# Nanobody design review: a Lachnospiraceae carrier domain-containing protein

The target is a carrier domain-containing protein from Lachnospiraceae bacterium.

Target sequence: MGEYNNMAQYTRDEIKEKTLKIIHNCVPELDGVEITESSVVNTDMGMDSMNFILVICKIEAEFDIKIPNRQWNRLRTFGQLVDAIEKYSKK

Starting nanobody, numbered sequentially rather than by an antibody scheme: QVQLVESGGGLVQAGGSLRLSCAASGYTSRIMAIGWFRQAPGKEREGVAAMLIDGDLILYADSVKGRFTISRDKGKNTVYLQMDSLKPEDTATYYCAAVVRLGPGGSSDHWGQGTQVTVSS

Backbone model:
Amino acid sequence: MGEYNNMAQYTRDEIKEKTLKIIHNCVPELDGVEITESSVVNTDMGMDSMNFILVICKIEAEFDIKIPNRQWNRLRTFGQLVDAIEKYSKK
Amino acid sequence: QVQLVESGGGLVQAGGSLRLSCAASGYTSRIMAIGWFRQAPGKEREGVAAMLIDGDLILYADSVKGRFTISRDKGKNTVYLQMDSLKPEDTATYYCAAVVRLGPGGSSDHWGQGTQVTVSS
């Protein structure tokens, strides 16, 4: 075990599981809704705008990553969100 | 370890203005985002306005766009909500909330105790 054994090398399934927990914690309206990679996790409407910031910030903390702010507007589906997490976790 | 204290609430007539303050103290360098939520009796808590602590992104609920402005005084670790053109439906308890980084792999939510805003017709 190296001195840096908390490097975030998550599989896609692990990323999905952790991200779903964050989404359900922040957006209870989605409880009981099946979320697939094509599901819109709606980040551009009034009530969900604040949840969008919370979700992304919690993701950045959970995975110890930074998703550039200019890309936040492009993360409309769960799959796109997971793709971004995978991309920025490889650093 | 982060503490949030809201102030500035009160009773105001429709069309009036109020400015809410949220003073942050403690280990404030770990705050990632801060914002305002509100809850009226019998309704679910809803987001009003939020910002990344560096100010790069600010978002508003549709119901307050053009009337409310969130801003930050980083010298005082204080976030403000300027509320103009107030309506009776803006009546609620307003809460300041922050997302705080705990360290690798974690964050926590911190909430103030709330400040009451009452808009009379």
């Amino acid at each position: 075990m190296g001195e840096y054994n908390n490097m975030a090398q998550y599989t896609r399934d692990e990323i999905k599981e952790k991200t779903l927990k964050i989404i359900h914690n922040c957006v209870p309206e989605l409880d009981g809704v099946e979320i697939t990679e094509s599901s819109v996790v709606n980040t551009d409407m009034g009530m969900d705008s604040m949840n969008f910031i919370l979700v992304i910030c919690k993701i950045e903390a959970e995975f110890d990553i930074k998703i550039p702010n200019r890309q936040w507007n492009r993360l409309r589906t769960f799959g796109q969100l997971v793709d971004a997490i995978e991309k920025y976790s490889k650093k | 370890q982060v503490q949030l204290v809201e102030s500035g609430g009160g009773l105001v007539q429709a069309g009036g203005s109020l400015r809410l303050s949220c003073a942050a103290s403690g280990y404030t360098s770990r705050i990632m985002a801060i914002g305002w939520f509100r809850q009226a009796p019998g309704k679910e808590r809803e987001g009003v306005a939020a910002m990344l602590i560096d100010g790069d992104l600010i978002l508003y609920a549709d119901s307050v766009k053009g009337r409310f402005t969130i801003s930050r005084d980083k010298g005082k670790n204080t976030v403000y909500l300027q509320m103009d053109s107030l309506k009776p439906e803006d009546t609620a308890t307003y809460y300041c909330a922050a997302v705080v980084r705990l360290g690798p792999g974690g964050s926590s939510d911190h909430w103030g105790q709330g400040t009451q805003v009452t808009v009379s017709s």

All structures and binding outcomes here are computed predictions, not measurements.

## CDR3 and CDR2 along the target's helices

Round 1 tries L52G/S107Y on the starting design, the first incumbent. Binder L52, in CDR2, rests on target W72, while S107, in CDR3, grazes target K58 and A61. With these replacements, the binder is predicted to hold the target more loosely. No reliable pose emerges, so the new contacts are unknown. Losing leucine's hydrophobic surface or crowding position 107 could each be responsible.

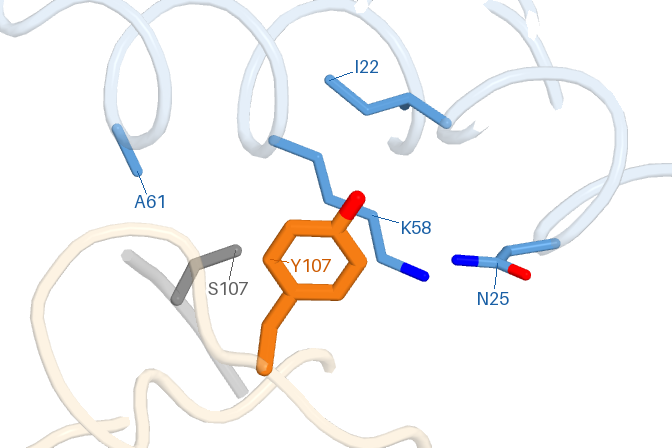
S107Y near target I22, N25, K58 and A61, with the old side chain gray, the new one orange and target residues blue. Throughout, dashed lines are the polar contacts of just the one model drawn; the text follows the consensus of the predictions, so the two can differ.

Round 2 makes G105Y/S107M, changing the same serine and a glycine whose backbone hydrogen-bonds to that of target A61. The variant is modelled as a weaker binder than the incumbent. Its placement is uncertain, but two large side chains may be more than this stretch of CDR3 can accommodate.

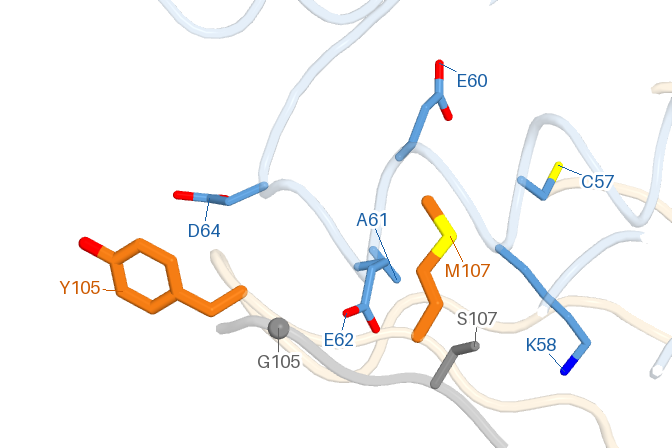
G105Y/S107M beside target K58, A61, E62 and D64.

Round 3, L52F/S107L, again alters the leucine on target W72 and the serine near target K58 and A61. The computed effect is unfavorable for binding, and there is no dependable pose to explain it. A larger residue at binder position 107 is common to every round so far, although it never comes alone.

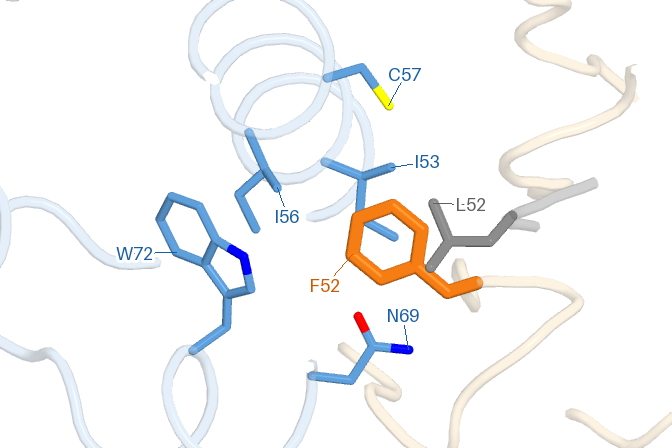
L52F among target I53, I56, C57, N69 and W72.

Round 4 introduces L57M/G105R. Binder L57 lies against target I53 and W72, and G105 makes the backbone bond to target A61. The prediction puts this variant about on par with the incumbent, which stays. Binder M57 keeps only the W72 contact, while R105 hydrogen-bonds to target Y10. A loss and a gain may cancel, or both may matter little.

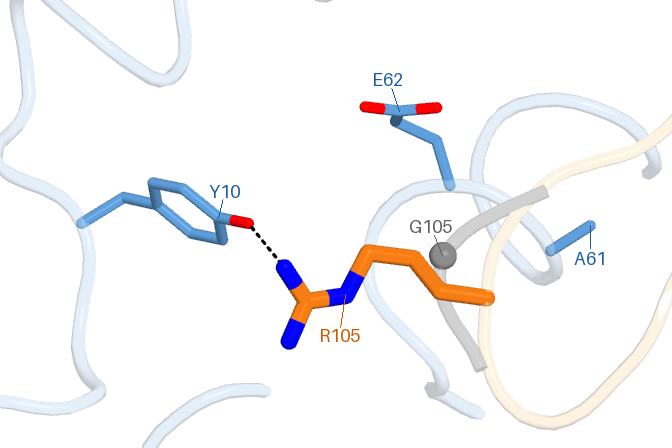
G105R with target Y10, A61 and E62.

Round 5 combines G105R/S107L, replacing the two small residues next to target A61. The predicted call is reduced binding, with no trustworthy pose. Since R105 is tolerated alongside M57, suspicion falls on L107: the loop may need a small or polar residue where it approaches the target helix.

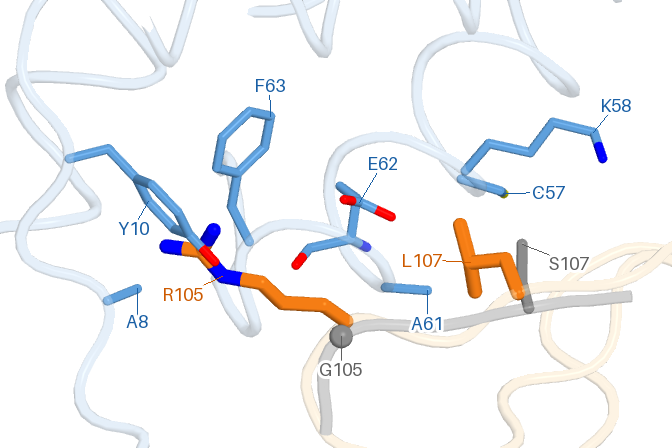
G105R/S107L laid onto the earlier design's pose, near target Y10, K58, A61 and E62.

## CDR1 and CDR2 around target C57 and W72

Round 6 tries A33V/P104R. Binder A33, in CDR1, only brushes target I53 and C57, and P104 makes similarly light contact with target A61. Once the pair is in place, the binder is expected to bind more tightly, and it becomes the incumbent.

Binder V33 now packs against target C57, while R104 finds no lasting partner and G105 loses its backbone bond to target A61. Valine's extra methyl groups plausibly fill space against the helix, though removing the proline could also help by letting CDR3 settle differently.

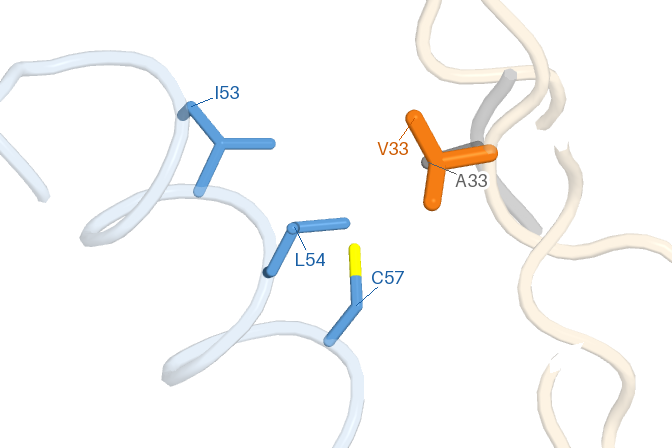
A33V facing target I53, L54 and C57.

Round 7 makes L52I/G55L in CDR2, where L52 contacts target W72 and G55 just reaches target N69. The variant is predicted to be about as effective as the incumbent and is not kept. Binder I52 meets target I53, C57 and W72, L55 covers target N69 and W72, and V33 gains target L54. However, binder L57 loses W72, so the packing may be largely redistributed without being improved.

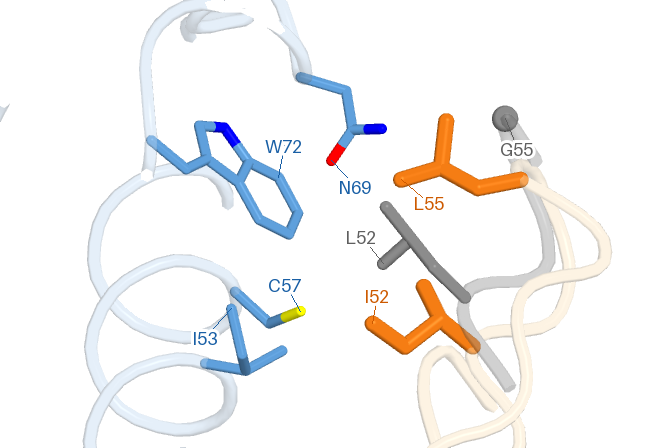
L52I/G55L with target I53, C57, N69 and W72.

Round 8 introduces M32W/L59Y. Binder M32 sits on target C57 and A61, and L59 on target S49 and I53. The computed effect is strongly unfavorable, and the binder cannot be placed with confidence. Both replacements put rigid rings where slimmer, more adaptable side chains already fit, so crowding at either site is plausible.

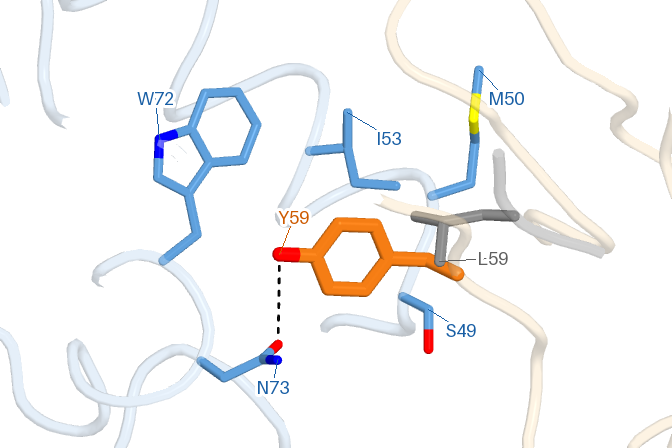
L59Y near target S49, M50, I53 and W72.

Round 9, M32K/D54T, changes the methionine on target C57 and A61 and an aspartate that skims target K66 and N69. The prediction is a much poorer binder than the incumbent, with no settled pose. Lysine would bring a charge onto a nonpolar patch, while threonine could remove a weak attraction to target K66. Together with round 8, this suggests that methionine suits position 32, without isolating its contribution.

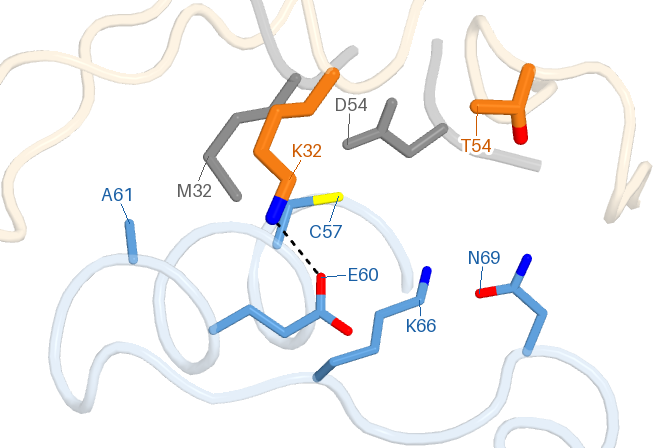
M32K/D54T with target C57, E60, A61, K66 and N69.

## The hydrophobic helix face and the edge near target D64

Round 10 tries A50I/G105R. In the incumbent, binder A50 touches target M50, and G105 has only glancing contact with target A61. The predicted call is enhanced binding, and both replacements join A33V/P104R in the incumbent.

Binder I50 spans target M50, I53 and L54, and V33 also reaches L54. Binder R105 hydrogen-bonds to target Q9 and Y10 and lies against D64. Isoleucine probably fills a hydrophobic space that alanine leaves open, while arginine extends the interface outward. G105R brings no net gain in round 4, which hints at a role for I50, but the backgrounds differ.

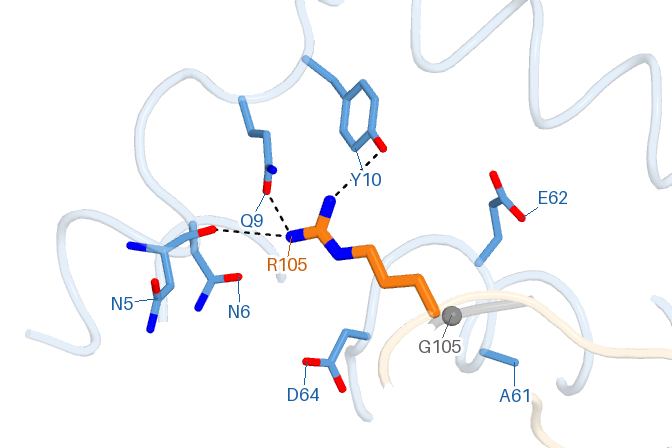
G105R among target Q9, Y10, A61, E62 and D64.

Round 11 makes I50V/S107L, shortening the isoleucine on target M50, I53 and L54 and enlarging the serine beside target K58 and A61. With this pair, the binder is modelled as binding far more loosely. No credible pose is available. Valine may underfill the hydrophobic site, but L107 also appears in two earlier losses and is at least as likely a cause.

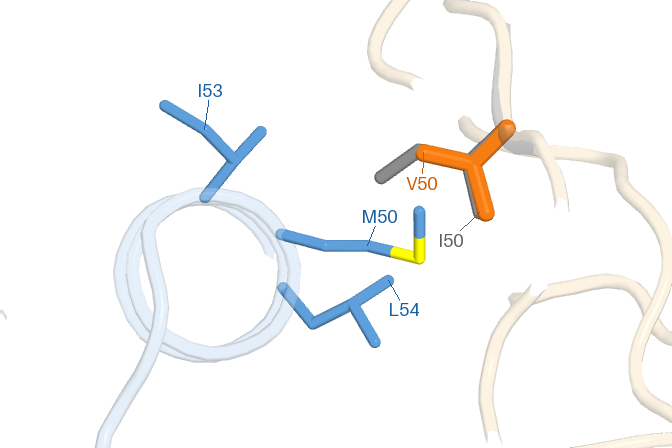
I50V laid onto the earlier design's pose, with target M50, I53 and L54.

Round 12 introduces L52V/R101Y. Binder L52 now lies against target I53, C57 and W72, while R101 lightly touches target E60, A61 and D64. This variant is predicted to be a weaker binder than the incumbent.

Binder V52 retains only target C57. Y101 packs against target A61 and hydrogen-bonds to D64, but the binder loses the bond from R105 to target Y10 and the backbone bond from G106 to target A61. Valine appears too short to bridge its site, and tyrosine may win its contacts at the expense of the neighboring loop residues.

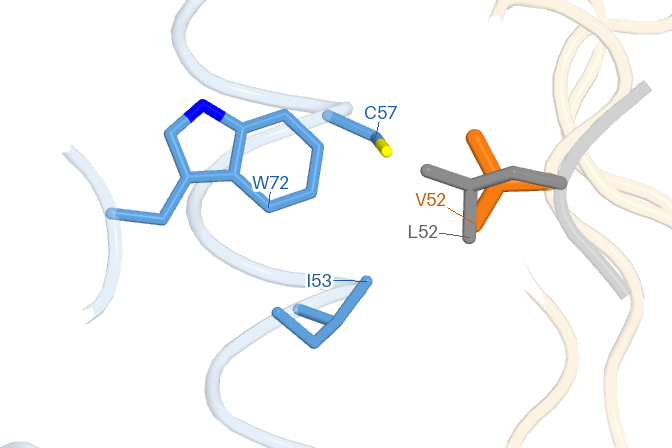
L52V beside target I53, C57 and W72.

Round 13 tests M32W/R105K. Binder M32 covers target C57 and A61, and R105 bonds to target Q9 and Y10 while resting on D64. The computed effect is highly unfavorable, leaving no reliable contacts to inspect. Lysine keeps the charge but cannot reproduce arginine's flat, branched hydrogen-bonding group. Tryptophan at position 32 also features in the large loss of round 8, so lysine cannot be singled out.

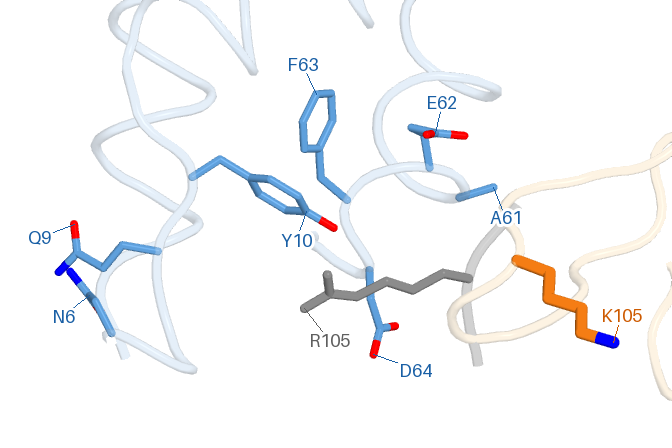
R105K near target Q9, Y10, E62 and D64.

Round 14 makes L57I/V99P. Binder L57 contacts target I53, and V99, near the base of CDR3, contacts target K58. The prediction is a far poorer binder than the incumbent, with its position on the target unresolved. Proline removes a backbone hydrogen-bond donor and could distort the start of the loop. That seems more disruptive than exchanging leucine for its isomer, though the two effects are not separated.

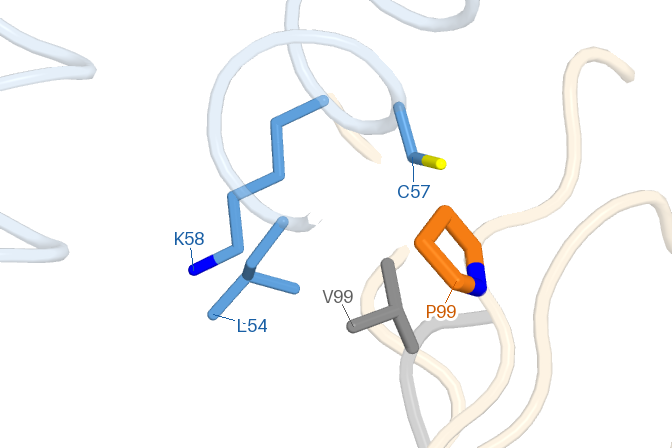
V99P with target L54, C57 and K58.

Round 15 tries G103P/R105Y. Binder G103 has no consistent target partner, while R105 engages target Q9, Y10 and D64. The predicted call is enhanced binding, and the pair is carried into the incumbent.

Binder Y105 gives up the arginine's hydrogen bonds and lies across target E62, F63 and D64, where its broad ring may fit the end of the helix well. P103 still makes no steady contact, but it could stiffen the loop in a useful shape. Either replacement may contribute. Tyrosine's acceptance here also suggests that the loss in round 2 comes from M107 or from the different background.

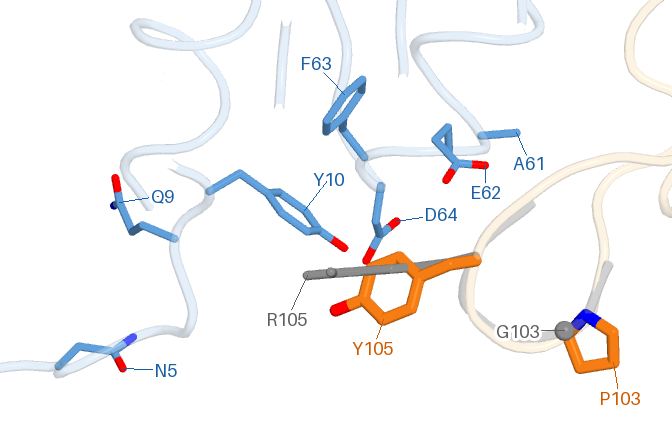
G103P/R105Y with target Q9, Y10, E62, F63 and D64.

Round 16, I50A/Y105G, restores two starting residues. Binder I50 contacts target M50, I53 and L54, and Y105 contacts target E62, F63 and D64. Once both are replaced, the binder is expected to bind far more loosely, and the incumbent stays.

Binder A50 keeps only target M50, and G105 scarcely reaches target A61. V33 loses target L54, although binder L57 regains target W72. The reversal supports the joint importance of the two larger side chains without showing how they share the benefit.

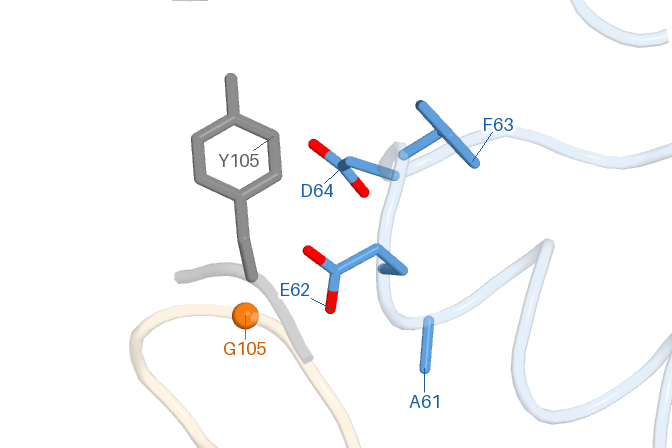
Y105G beside target A61, E62, F63 and D64.

## The whole interface

The best design is the incumbent from round 15, carrying A33V/A50I/G103P/P104R/G105Y. It is predicted to bind far better than the starting nanobody, and its interface is modelled with confidence.

Final sequence: QVQLVESGGGLVQAGGSLRLSCAASGYTSRIMVIGWFRQAPGKEREGVAIMLIDGDLILYADSVKGRFTISRDKGKNTVYLQMDSLKPEDTATYYCAAVVRLPRYGSSDHWGQGTQVTVSS

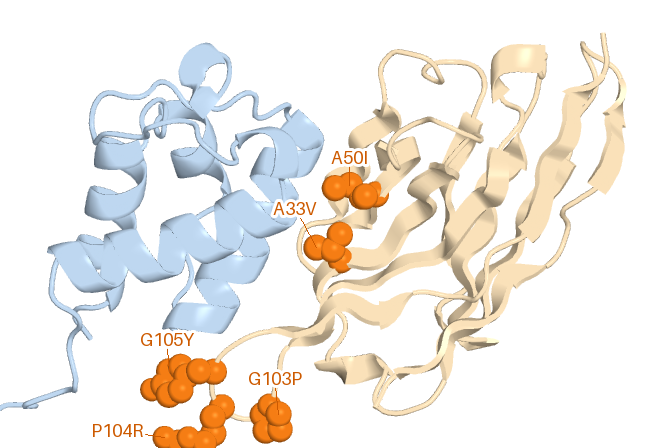
The final complex, with the target pale blue, the binder pale orange and side chains that differ from the start as orange spheres.

The predictions favor closely fitted, nonpolar side chains along the target helix bearing M50, I53, L54, C57 and A61. Binder I50 covers the first three, V33 meets L54 and C57, and M32 meets C57 and A61. Leucines at binder positions 52, 57 and 59 extend this surface over target W72, I53 and S49. Isoleucine at 52 and methionine at 57 appear tolerated, with no evident advantage.

In CDR3, the predictions favor tyrosine at 105 against target E62, F63 and D64, accompanied by P103 and R104, with arginine a workable alternative at 105. Binder G106 supplies a backbone hydrogen bond to target A61, on which R101 also rests. Target K58 is held by packing from binder V99 and a salt bridge from D109.

The predictions disfavor variants with a bulky residue at binder position 107, tryptophan or lysine at 32, a smaller side chain than isoleucine at 50 or leucine at 52, or proline at 99. Variants with aromatic rings at 52, 59 or 101 also fare worse. All of these cautions come from paired replacements, so the recurring ones deserve the most weight: keep S107 small, M32 flexible and nonpolar, and position 50 well filled.